# Shaping a minibinder against Endonuclease III

A leucine on a loop stands out in a site otherwise rich in polar and positively charged side chains. It belongs to our target, Endonuclease III from Alphaproteobacteria, a DNA repair enzyme. Every structure and every change in binding described here is computed, not measured.

The target sequence: MEKPKSKKAAAASQPKRSAANRRRRTLYTPQEIDEIFRRFSVQRAEPKGELEHVNAFTLLVAVVLSAQATDAGVNRATRALFAVADTPEKMLALGEEAVGGYIRTIGLWRNKARNVIALSQALIRDFGGEVPQTREELVTLPGVGRKTANVVLNMSFGQPTMAVDTHILRIGNRIGLAPGKTPEQVEDTLVRIIPDKYMRHAHHWLILHGRYVCKARKPDCPACVIADICKSPEKTTSTPAPLVPIGDPEPLAAQ

The starting minibinder, 65 residues long: QYETEEDFLNDYYAEIYDILEYGEISDFEEMFEKYEDNFQKLSEENKEDTLEFFSREIAEKKAAQ

This is the structural model for those sequences.
């Protein structure tokens, strides 16, 4: 993962590339991409997000809490928290100390409690207590970056966004689906190349594939349903695993 | 190389989770050596929170075996 440096200016110093050259970065044809996601859709027609929530606000909070945390760990803390505070107004009234008490078992809980209170204040102050529906507005909230915004836009508002985490960054590069140095580069390519009909679930399909099949330390190519299509020079088989429907993984296994 | 304590903590916790999920306990020794200087620059409060978090996660991992 590349760390940000103090170079703030947009990289507008690459004048030689054309729009057609950006389309050549994926190794796959549109037909191959459609088939990859068709197979993922057969395996899991309705993959479910594993963060528990009751509305857009509690989803936003859950995603903020999930940074460098497991979904299971977040869910254990938020069940009690969301029972007493499921709106920005209730969360603000609870206060930072009480929120900290509810989430003390989550990594980085001190900063996260501060951010949860601050984002609740910002929602009330700037958005009438409602979760805004654009990425530009969401990223103004304390503790909310591009990835968090993309998750909320997709899951609460049905927008075809792609939150790129370490699994998707790895898969995009490893198999050549969306080469890129940064999550934003990988995101831009994936949004462009994945057929619209798959975009609602593509984030979850790619996450689950990276977690259970195309794993970081040892990809399980014998279990990969796209092994025949995969263009990774490191794949260990070209024989695809049988394409059969499966259920969602258990919450603890997902992270 | 880290501009803030928070930037370091984000990477440090991310690697702890990665090892817990996909690695082995022996991988932590190399990780701790890699980040020793930055860890020692943390406030005492952040050091304590981090050590408590790590101890809890290891205990839970062992209890699940």
């Amino acid at each position: 993962m590349e760390k940000p440096k103090s170079k703030k200016a947009a990289a507008a110093s690459q004048p030689k590339r054309s729009a057609a050259n950006r389309r050549r970065r994926t190794l796959y044809t549109p037909q191959e991409i459609d088939e990859i996601f068709r197979r993922f859709s057969v395996q899991r027609a309705e993959p479910k997000g594993e963060l528990e929530h009751v509305n857009a606000f509690t989803l936003l909070v859950a995603v903020v809490l999930s940074a460098q945390a497991t979904d299971a760990g977040v869910n254990r803390a938020t069940r009690a928290l969301f029972a007493v505070a499921d709106t920005p107004e209730k969360m603000l009234a609870l206060g930072e100390e009480a929120v900290g008490g509810y989430i003390r078992t989550i990594g980085l809980w001190r900063n996260k409690a501060r951010n949860v209170i601050a984002l609740s204040q910002a929602l009330i102050r700037d958005f009438g207590g409602e979760v805004p529906q654009t990425r530009e507005e969401l990223v103004t909230l304390p503790g909310v970056g591009r990835k968090t915004a993309n998750v909320v836009l997709n899951m609460s508002f049905g927008q075809p966004t792609m939150a790129v985490d370490t699994h998707i960054l790895r898969i995009g590069n490893r198999i050549g689906l969306a080469p890129g140095k940064t999550p934003e580069q990988v995101e831009d390519t994936l949004v462009r190349i994945i057929p619209d009909k798959y975009m609602r679930h593509a984030h979850h399909w790619l996450i689950l594939h990276g977690r259970y099949v195309c794993k970081a330390r040892k990809p399980d190519c014998p279990a990969c349903v796209i092994a025949d299509i995969c263009k990774s020079p490191e794949k260990t088989t070209s024989t695809p695993a049988p394409l059969v429907p499966i259920g969602d993984p258990e919450p603890l296994a997902a992270q | 190389q880290y501009e803030t304590e928070e930037d370091f903590l984000n990477d440090y916790y991310a690697e702890i989770y990665d090892i817990l999920e996909y690695g082995e306990i022996s991988d932590f020794e190399e990780m701790f050596e890699k980040y020793e200087d930055n860890f020692q620059k943390l406030s005492e409060e952040n050091k304590e929170d981090t050590l408590e978090f790590f101890s809890r996660e290891i205990a839970e991992k062992k209890a699940a075996q």

That leucine is L108. In the starting model, the binder's first helix lays L9 and Y13 against it, while Y17 rests on target Q68, A69 and T70. From the third helix, F53 meets target G107, and E45 and D49 form salt bridges with target R110. Each candidate is built from, and compared with, the best design so far, called the parent. Replacements are always in the binder.

1. Is the candidate with N10H and Y13W predicted to be the better binder? No, it is predicted to be worse. On the first helix, tryptophan keeps the tyrosine's contacts with target Q68, G107 and L108, but histidine only grazes target Q68 and T166, where asparagine rested against Q68. The binder shifts, F53 leaves target G107, and E45 trades its salt bridge with target R110 for one with R114. The larger side chains may fit less easily, though neither can be blamed alone.

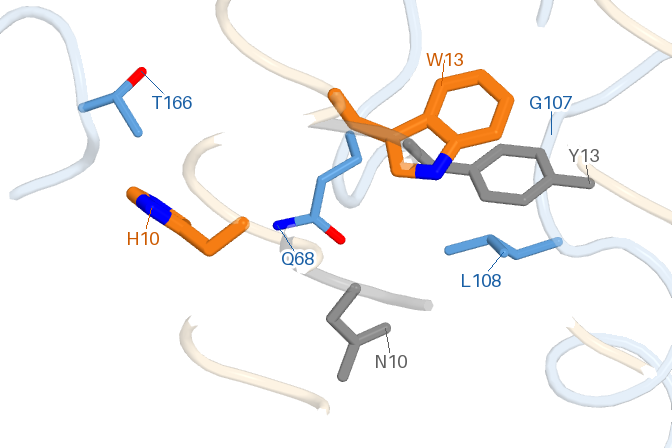
N10H and Y13W near target Q68, G107, L108 and T166, with old side chains in gray, new ones in orange and target residues in blue. Throughout, dashed lines are the polar contacts of just the one model drawn; a bond that most other predictions lack is treated as absent in the text.

2. Do Y13L and Y17W improve binding, or are they a liability? They are predicted to be a serious liability. The parent's two tyrosines, a helical turn apart, together cover target Q68 to T70 as well as G107 and L108. The candidate cannot be placed reliably, so its contacts are unknown. Removing one ring while enlarging the other plausibly spoils the fit across these loops.

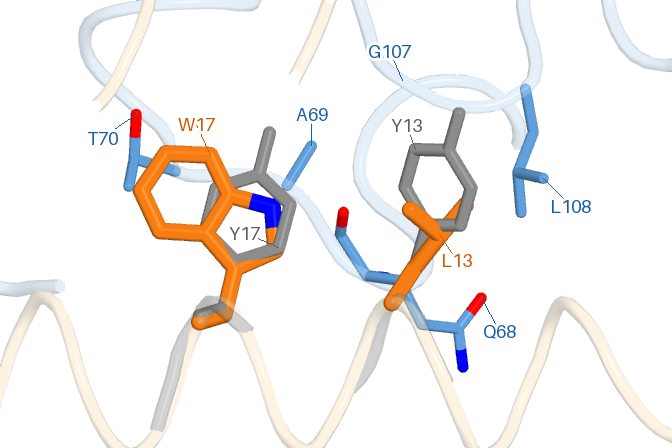
Y13L and Y17W overlaid on the parent's pose, with target Q68, A69, T70, G107 and L108.

3. Do Y13S and R56D make the binder stick better? No, predicted binding is far worse, and no trustworthy pose emerges. Serine is probably too short to span target Q68, G107 and L108 as the tyrosine does. On the third helix, aspartate reverses the charge and shortens the reach of an arginine that leans on target T105. Either loss could matter.

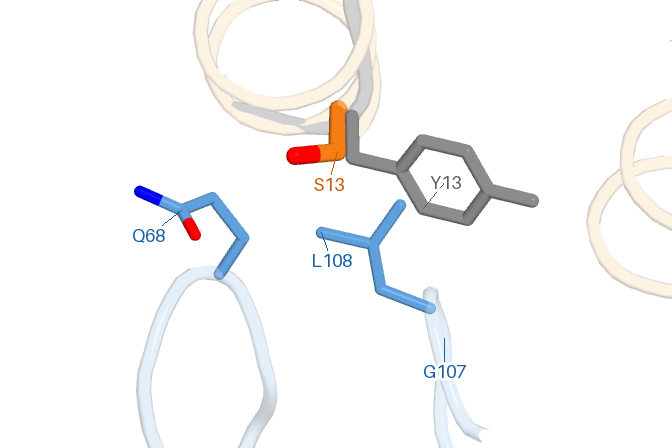
Y13S overlaid on the parent's pose, beside target Q68, G107 and L108.

4. What is the call on E45W with F53S: keep, cut or indifferent? Cut, since modelled binding worsens sharply. In the parent, these third-helix residues supply a salt bridge to target R110 and a ring over target G107. Glycine has no side chain, so a flat ring can lie close to its backbone. The replacements remove both the charge and the ring, and the model finds no convincing way to dock the result.

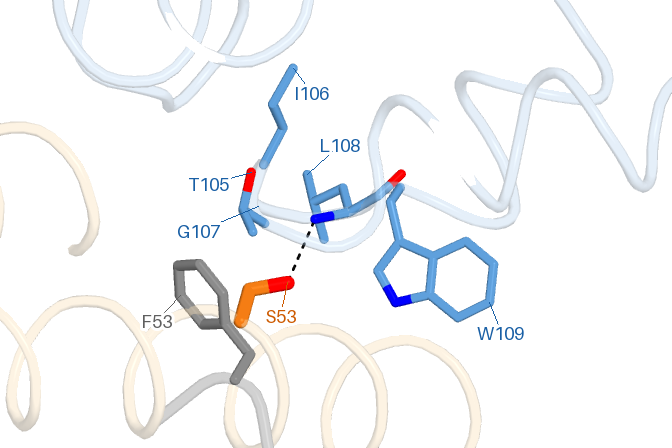
F53S with the target stretch from T105 to W109.

5. How do L9D and N10S alter the interaction? The predicted interaction is diminished. Binder L9 lies against target L108, whereas aspartate finds no lasting partner. Serine gives up the asparagine's contact with target Q68 and just brushes T166. The binder settles differently, bringing its F8 onto target Q68 but drawing Y13 off target G107 and L108. A charge is probably a poor neighbour for the target's leucine.

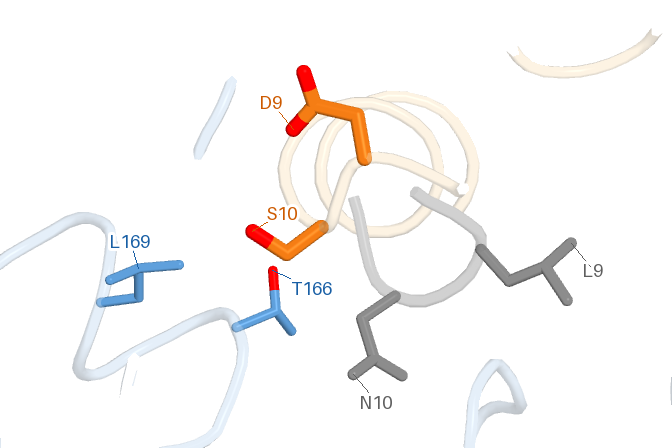
L9D and N10S near target T166 and L169, with the parent overlaid on the candidate's pose.

6. Is a candidate carrying L9H and D11G expected to bind better? No, it is expected to bind far worse, and its placement is uncertain. Histidine puts a polar ring where leucine met target L108. Binder D11 has no stable target contact to lose, but glycine tends to loosen helices, so the cost may come partly from a less stable first helix.

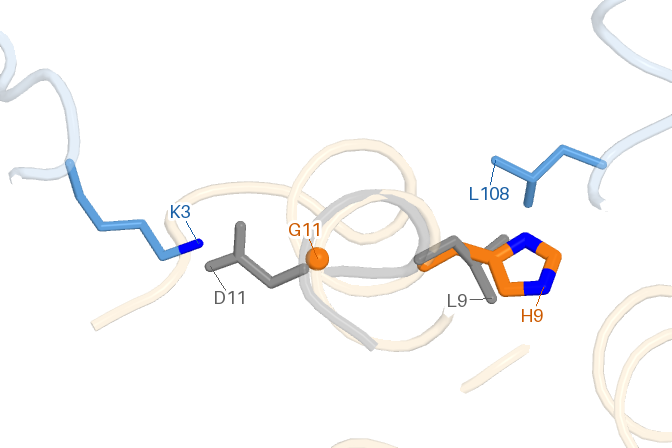
L9H and D11G overlaid on the parent's pose, with target K3 and L108.

7. Are E3Q and F53N a help or a hindrance? A hindrance, with weaker predicted binding. Binder E3 sits in a loop with no regular hold on the target, while F53 covers target G107. Exchanging that ring for a small polar amide is the likelier cause, although there is no dependable pose to check this against.

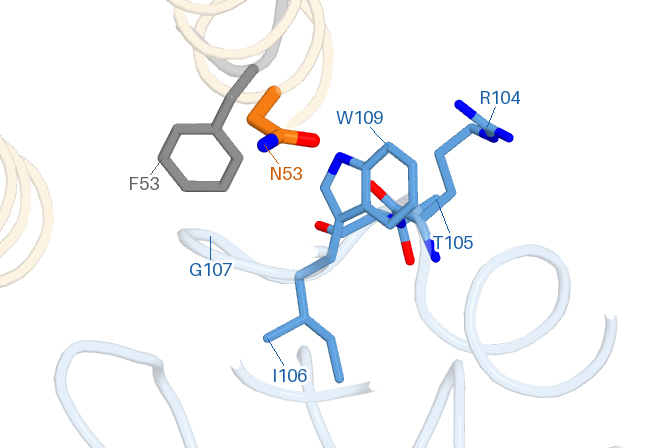
F53N among target R104, T105, I106, G107 and W109.

8. Does the binder hold on better with L9D and D49E? No, computed binding is much worse, with no clear docking position. Aspartate again replaces a hydrophobic partner of target L108. Glutamate preserves the charge that binder D49 offers target R110, but carries it one carbon farther out. That may disturb the salt bridge, though its effect cannot be separated from that of L9D.

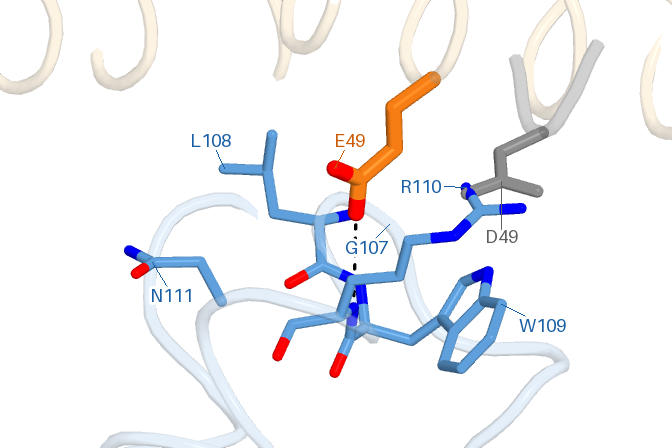
D49E beside the target stretch from G107 to N111, including R110.

9. Should I16F and T50I be kept or cut, or do they make no difference? Keep them: predicted binding improves greatly, and this candidate becomes the parent. On the third helix, T50 has no consistent target contact, but isoleucine settles against target L108. Swapping a hydroxyl for hydrocarbon plausibly suits that leucine. Position 16, on the first helix, has no steady target contact before or after, so any contribution is probably indirect. The pose shifts, adding a hydrogen bond from binder N10 to target Q68 and a salt bridge from E45 to target R114, while binder D27 loses its bridge to target R217. The credit belongs to the pair.

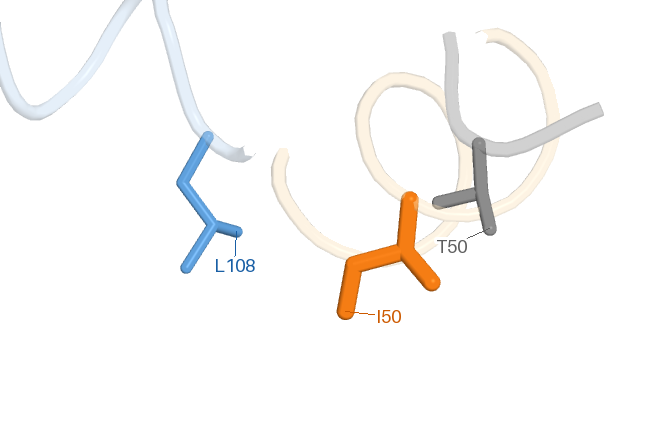
T50I next to target L108.

10. What do Y13L and D18L do to the interaction? They weaken it in the prediction. Leucine at 13 still touches target Q68 but no longer reaches L108. Farther along the first helix, D18 forms a salt bridge with target R217, whereas leucine only skims target A216 and R217. Hydrophobic character alone seems a poor substitute for reach and charge.

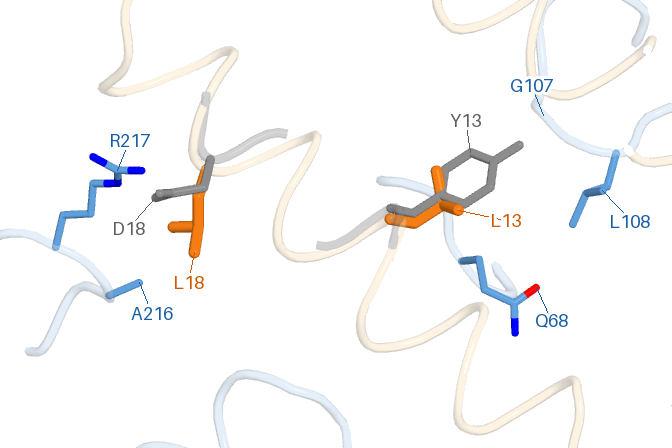
Y13L and D18L with target Q68, G107, L108, A216 and R217.

11. Is the N10H and Y13S candidate predicted to beat the parent? No, it is predicted to be far worse. Histidine loses the asparagine's hydrogen bond to target Q68 and makes only glancing contact. Serine stays against Q68 but lets go of target L108. Binder E45 and F53 pick up contacts with target R110 and I106 respectively, apparently too little to compensate.

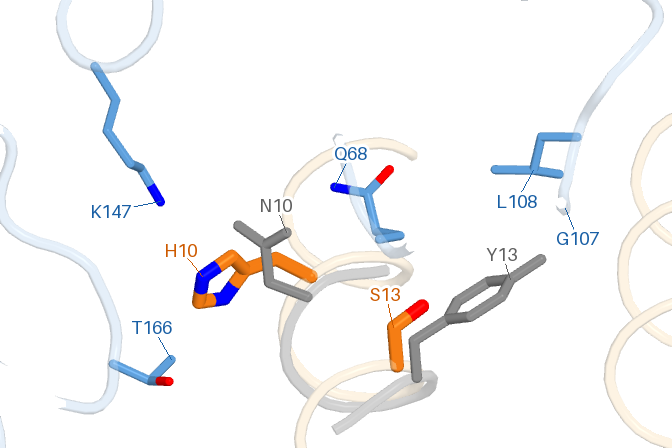
N10H and Y13S with target Q68, G107, L108, K147 and T166.

12. Do Y17R and N46I strengthen binding or undermine it? They badly undermine predicted binding. Binder Y17 lies across target Q68, A69 and T70 and hydrogen bonds to the Q68 backbone; arginine retains only the T70 contact. On the third helix, isoleucine at 46 touches target L108 less than asparagine does, and binder I50 loses that leucine too. Extra hydrocarbon near L108 does not guarantee closer packing.

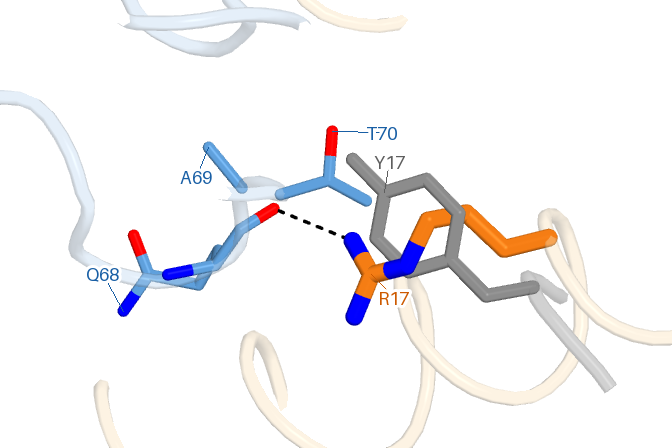
Y17R beside target Q68, A69 and T70.

13. Do Y13F and Y22D give the binder a better grip? Yes, predicted binding improves, and both join I16F and T50I in the new parent. Phenylalanine keeps the contacts with target Q68 and L108, suggesting that the tyrosine's hydroxyl is dispensable. Late in the first helix, aspartate at 22 touches target K218 as well as R217, and an acid should suit these basic neighbours. The salt bridge to target R217 passes from binder D18 to D27. Either replacement, or both, may account for the gain.

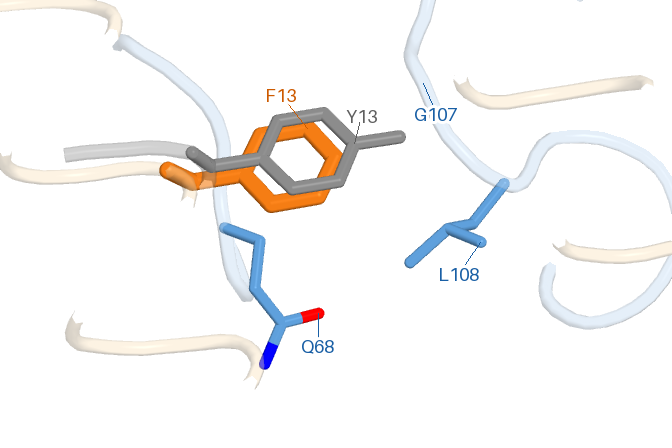
Y13F with target Q68, G107 and L108.

14. Keep, cut or indifferent for E24D with S26E? Indifferent: modelled binding is about level, so the parent stays. Position 24 is in a binder loop and 26 is on the second helix, and neither engages the target steadily before or after. Binder D49 loses some packing against target R110, with little apparent consequence. Added negative charge seems to achieve little without a partner.

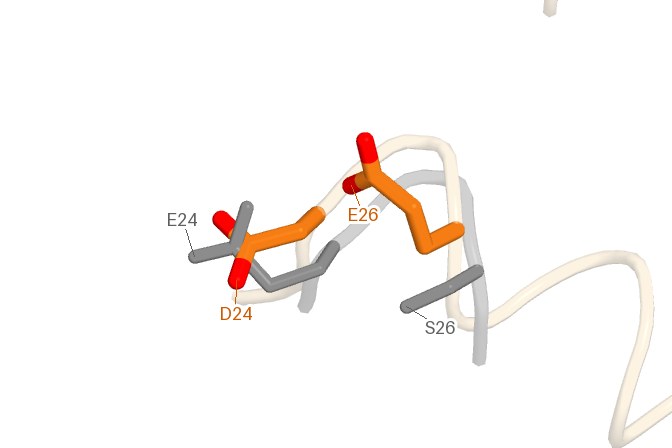
E24D and S26E, with no target residue near enough to be drawn.

15. How does the interaction respond to F13Y and Y17N? It is predicted to be greatly diminished. Asparagine keeps the hydrogen bond to the backbone of target Q68 and still touches A69 and T70, while the restored tyrosine lies on target G107 and L108. Neither position now packs against Q68, however. In the shifted pose, binder L9 and N10 lose that glutamine as well. The backbone hydrogen bond appears insufficient without the surrounding packing.

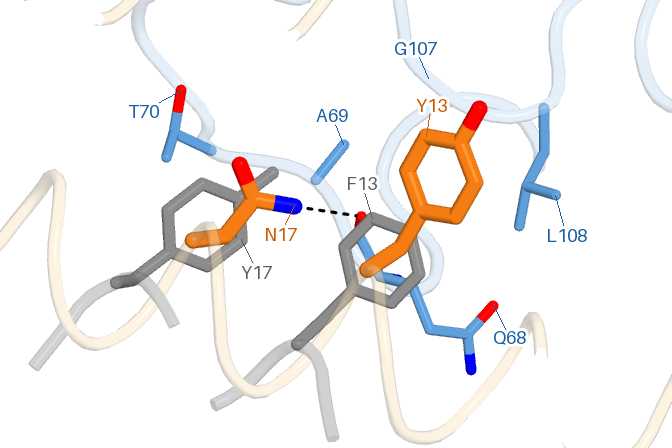
F13Y and Y17N with target Q68, A69, T70, G107 and L108.

16. Do F13Q and Y17N yield the better predicted binder? No, a worse one. Glutamine at 13 touches target Q68 and A69 but gives up L108. Asparagine at 17 loses the backbone hydrogen bond and scarcely reaches target A69 and T70. New contacts from the third helix, including binder D49 against target L108, may cushion the loss, but the contacts do not clearly explain why this drop is smaller than the previous one.

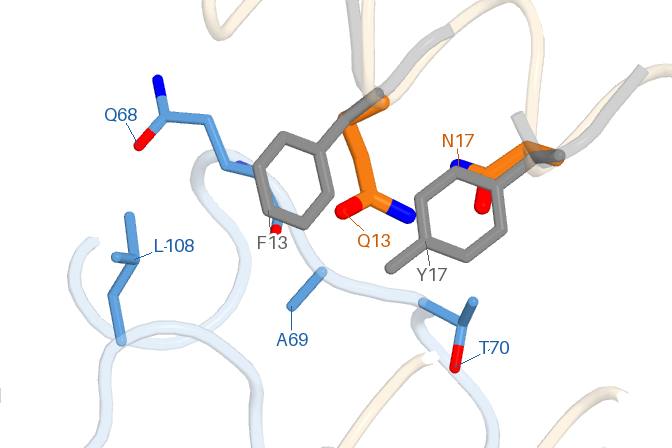
F13Q and Y17N with target Q68, A69, T70 and L108.

17. Are I19V and D49Y an asset or a liability? A major liability for predicted binding, leaving no credible pose. In the parent, D49 nestles against target W109 and R110, forming both a hydrogen bond to the arginine's backbone and a salt bridge to its side chain. A bulky, neutral tyrosine is unlikely to do the same job. First-helix I19 only brushes target R217, so D49Y is the stronger suspect, though valine could also alter the binder's own packing.

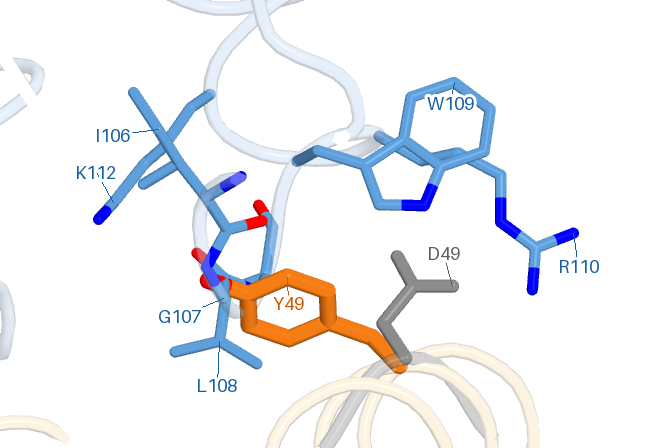
D49Y overlaid on the parent's pose, with target I106 to R110 and K112.

The best design is candidate 13, which carries Y13F, I16F, Y22D and T50I. It is predicted to bind far better than the starting design, and its interface is modelled with confidence.

Its sequence: QYETEEDFLNDYFAEFYDILEDGEISDFEEMFEKYEDNFQKLSEENKEDILEFFSREIAEKKAAQ

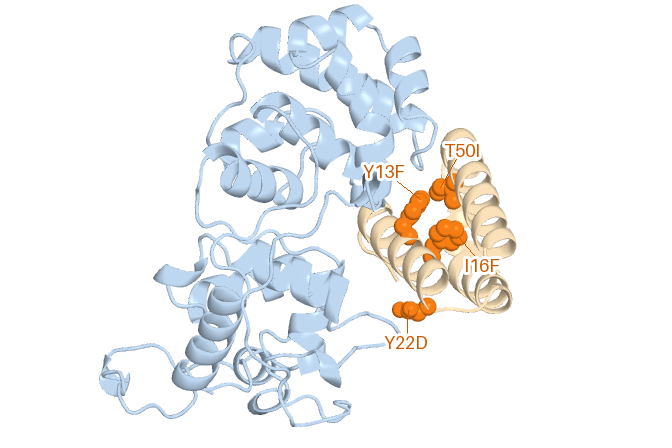
The whole final complex, with the target in pale blue, the binder in pale orange and side chains that differ from the start as orange spheres.

What does this target want from a binder? The predictions favor covering both the Q68 loop and the L108 loop. On the binder's first helix, that means phenylalanine at 13 to span them, tyrosine at 17 to combine packing with a backbone hydrogen bond, and leucine at 9 and asparagine at 10 to hold target Q68. On the third helix, the favored arrangement sets I50 and N46 against target L108, with the ring of F53 over target T105 and G107.

Around that centre, the predictions favor acids placed within reach of basic residues. Binder D49 and E48 pair with target R110, E45 with target R114 and E52 with target R104, while binder D18, E21, D22 and D27 face the target loop from K215 to K218.

The predictions disfavor designs that lose the rings at binder positions 13, 17 or 53, put a polar or charged residue at 9, or place a bulky neutral one at 49. Bigger rings are no sure remedy, since the candidates with tryptophan at 13 or 17 also fall behind. Because every candidate changes two residues, these preferences for individual positions remain inferences.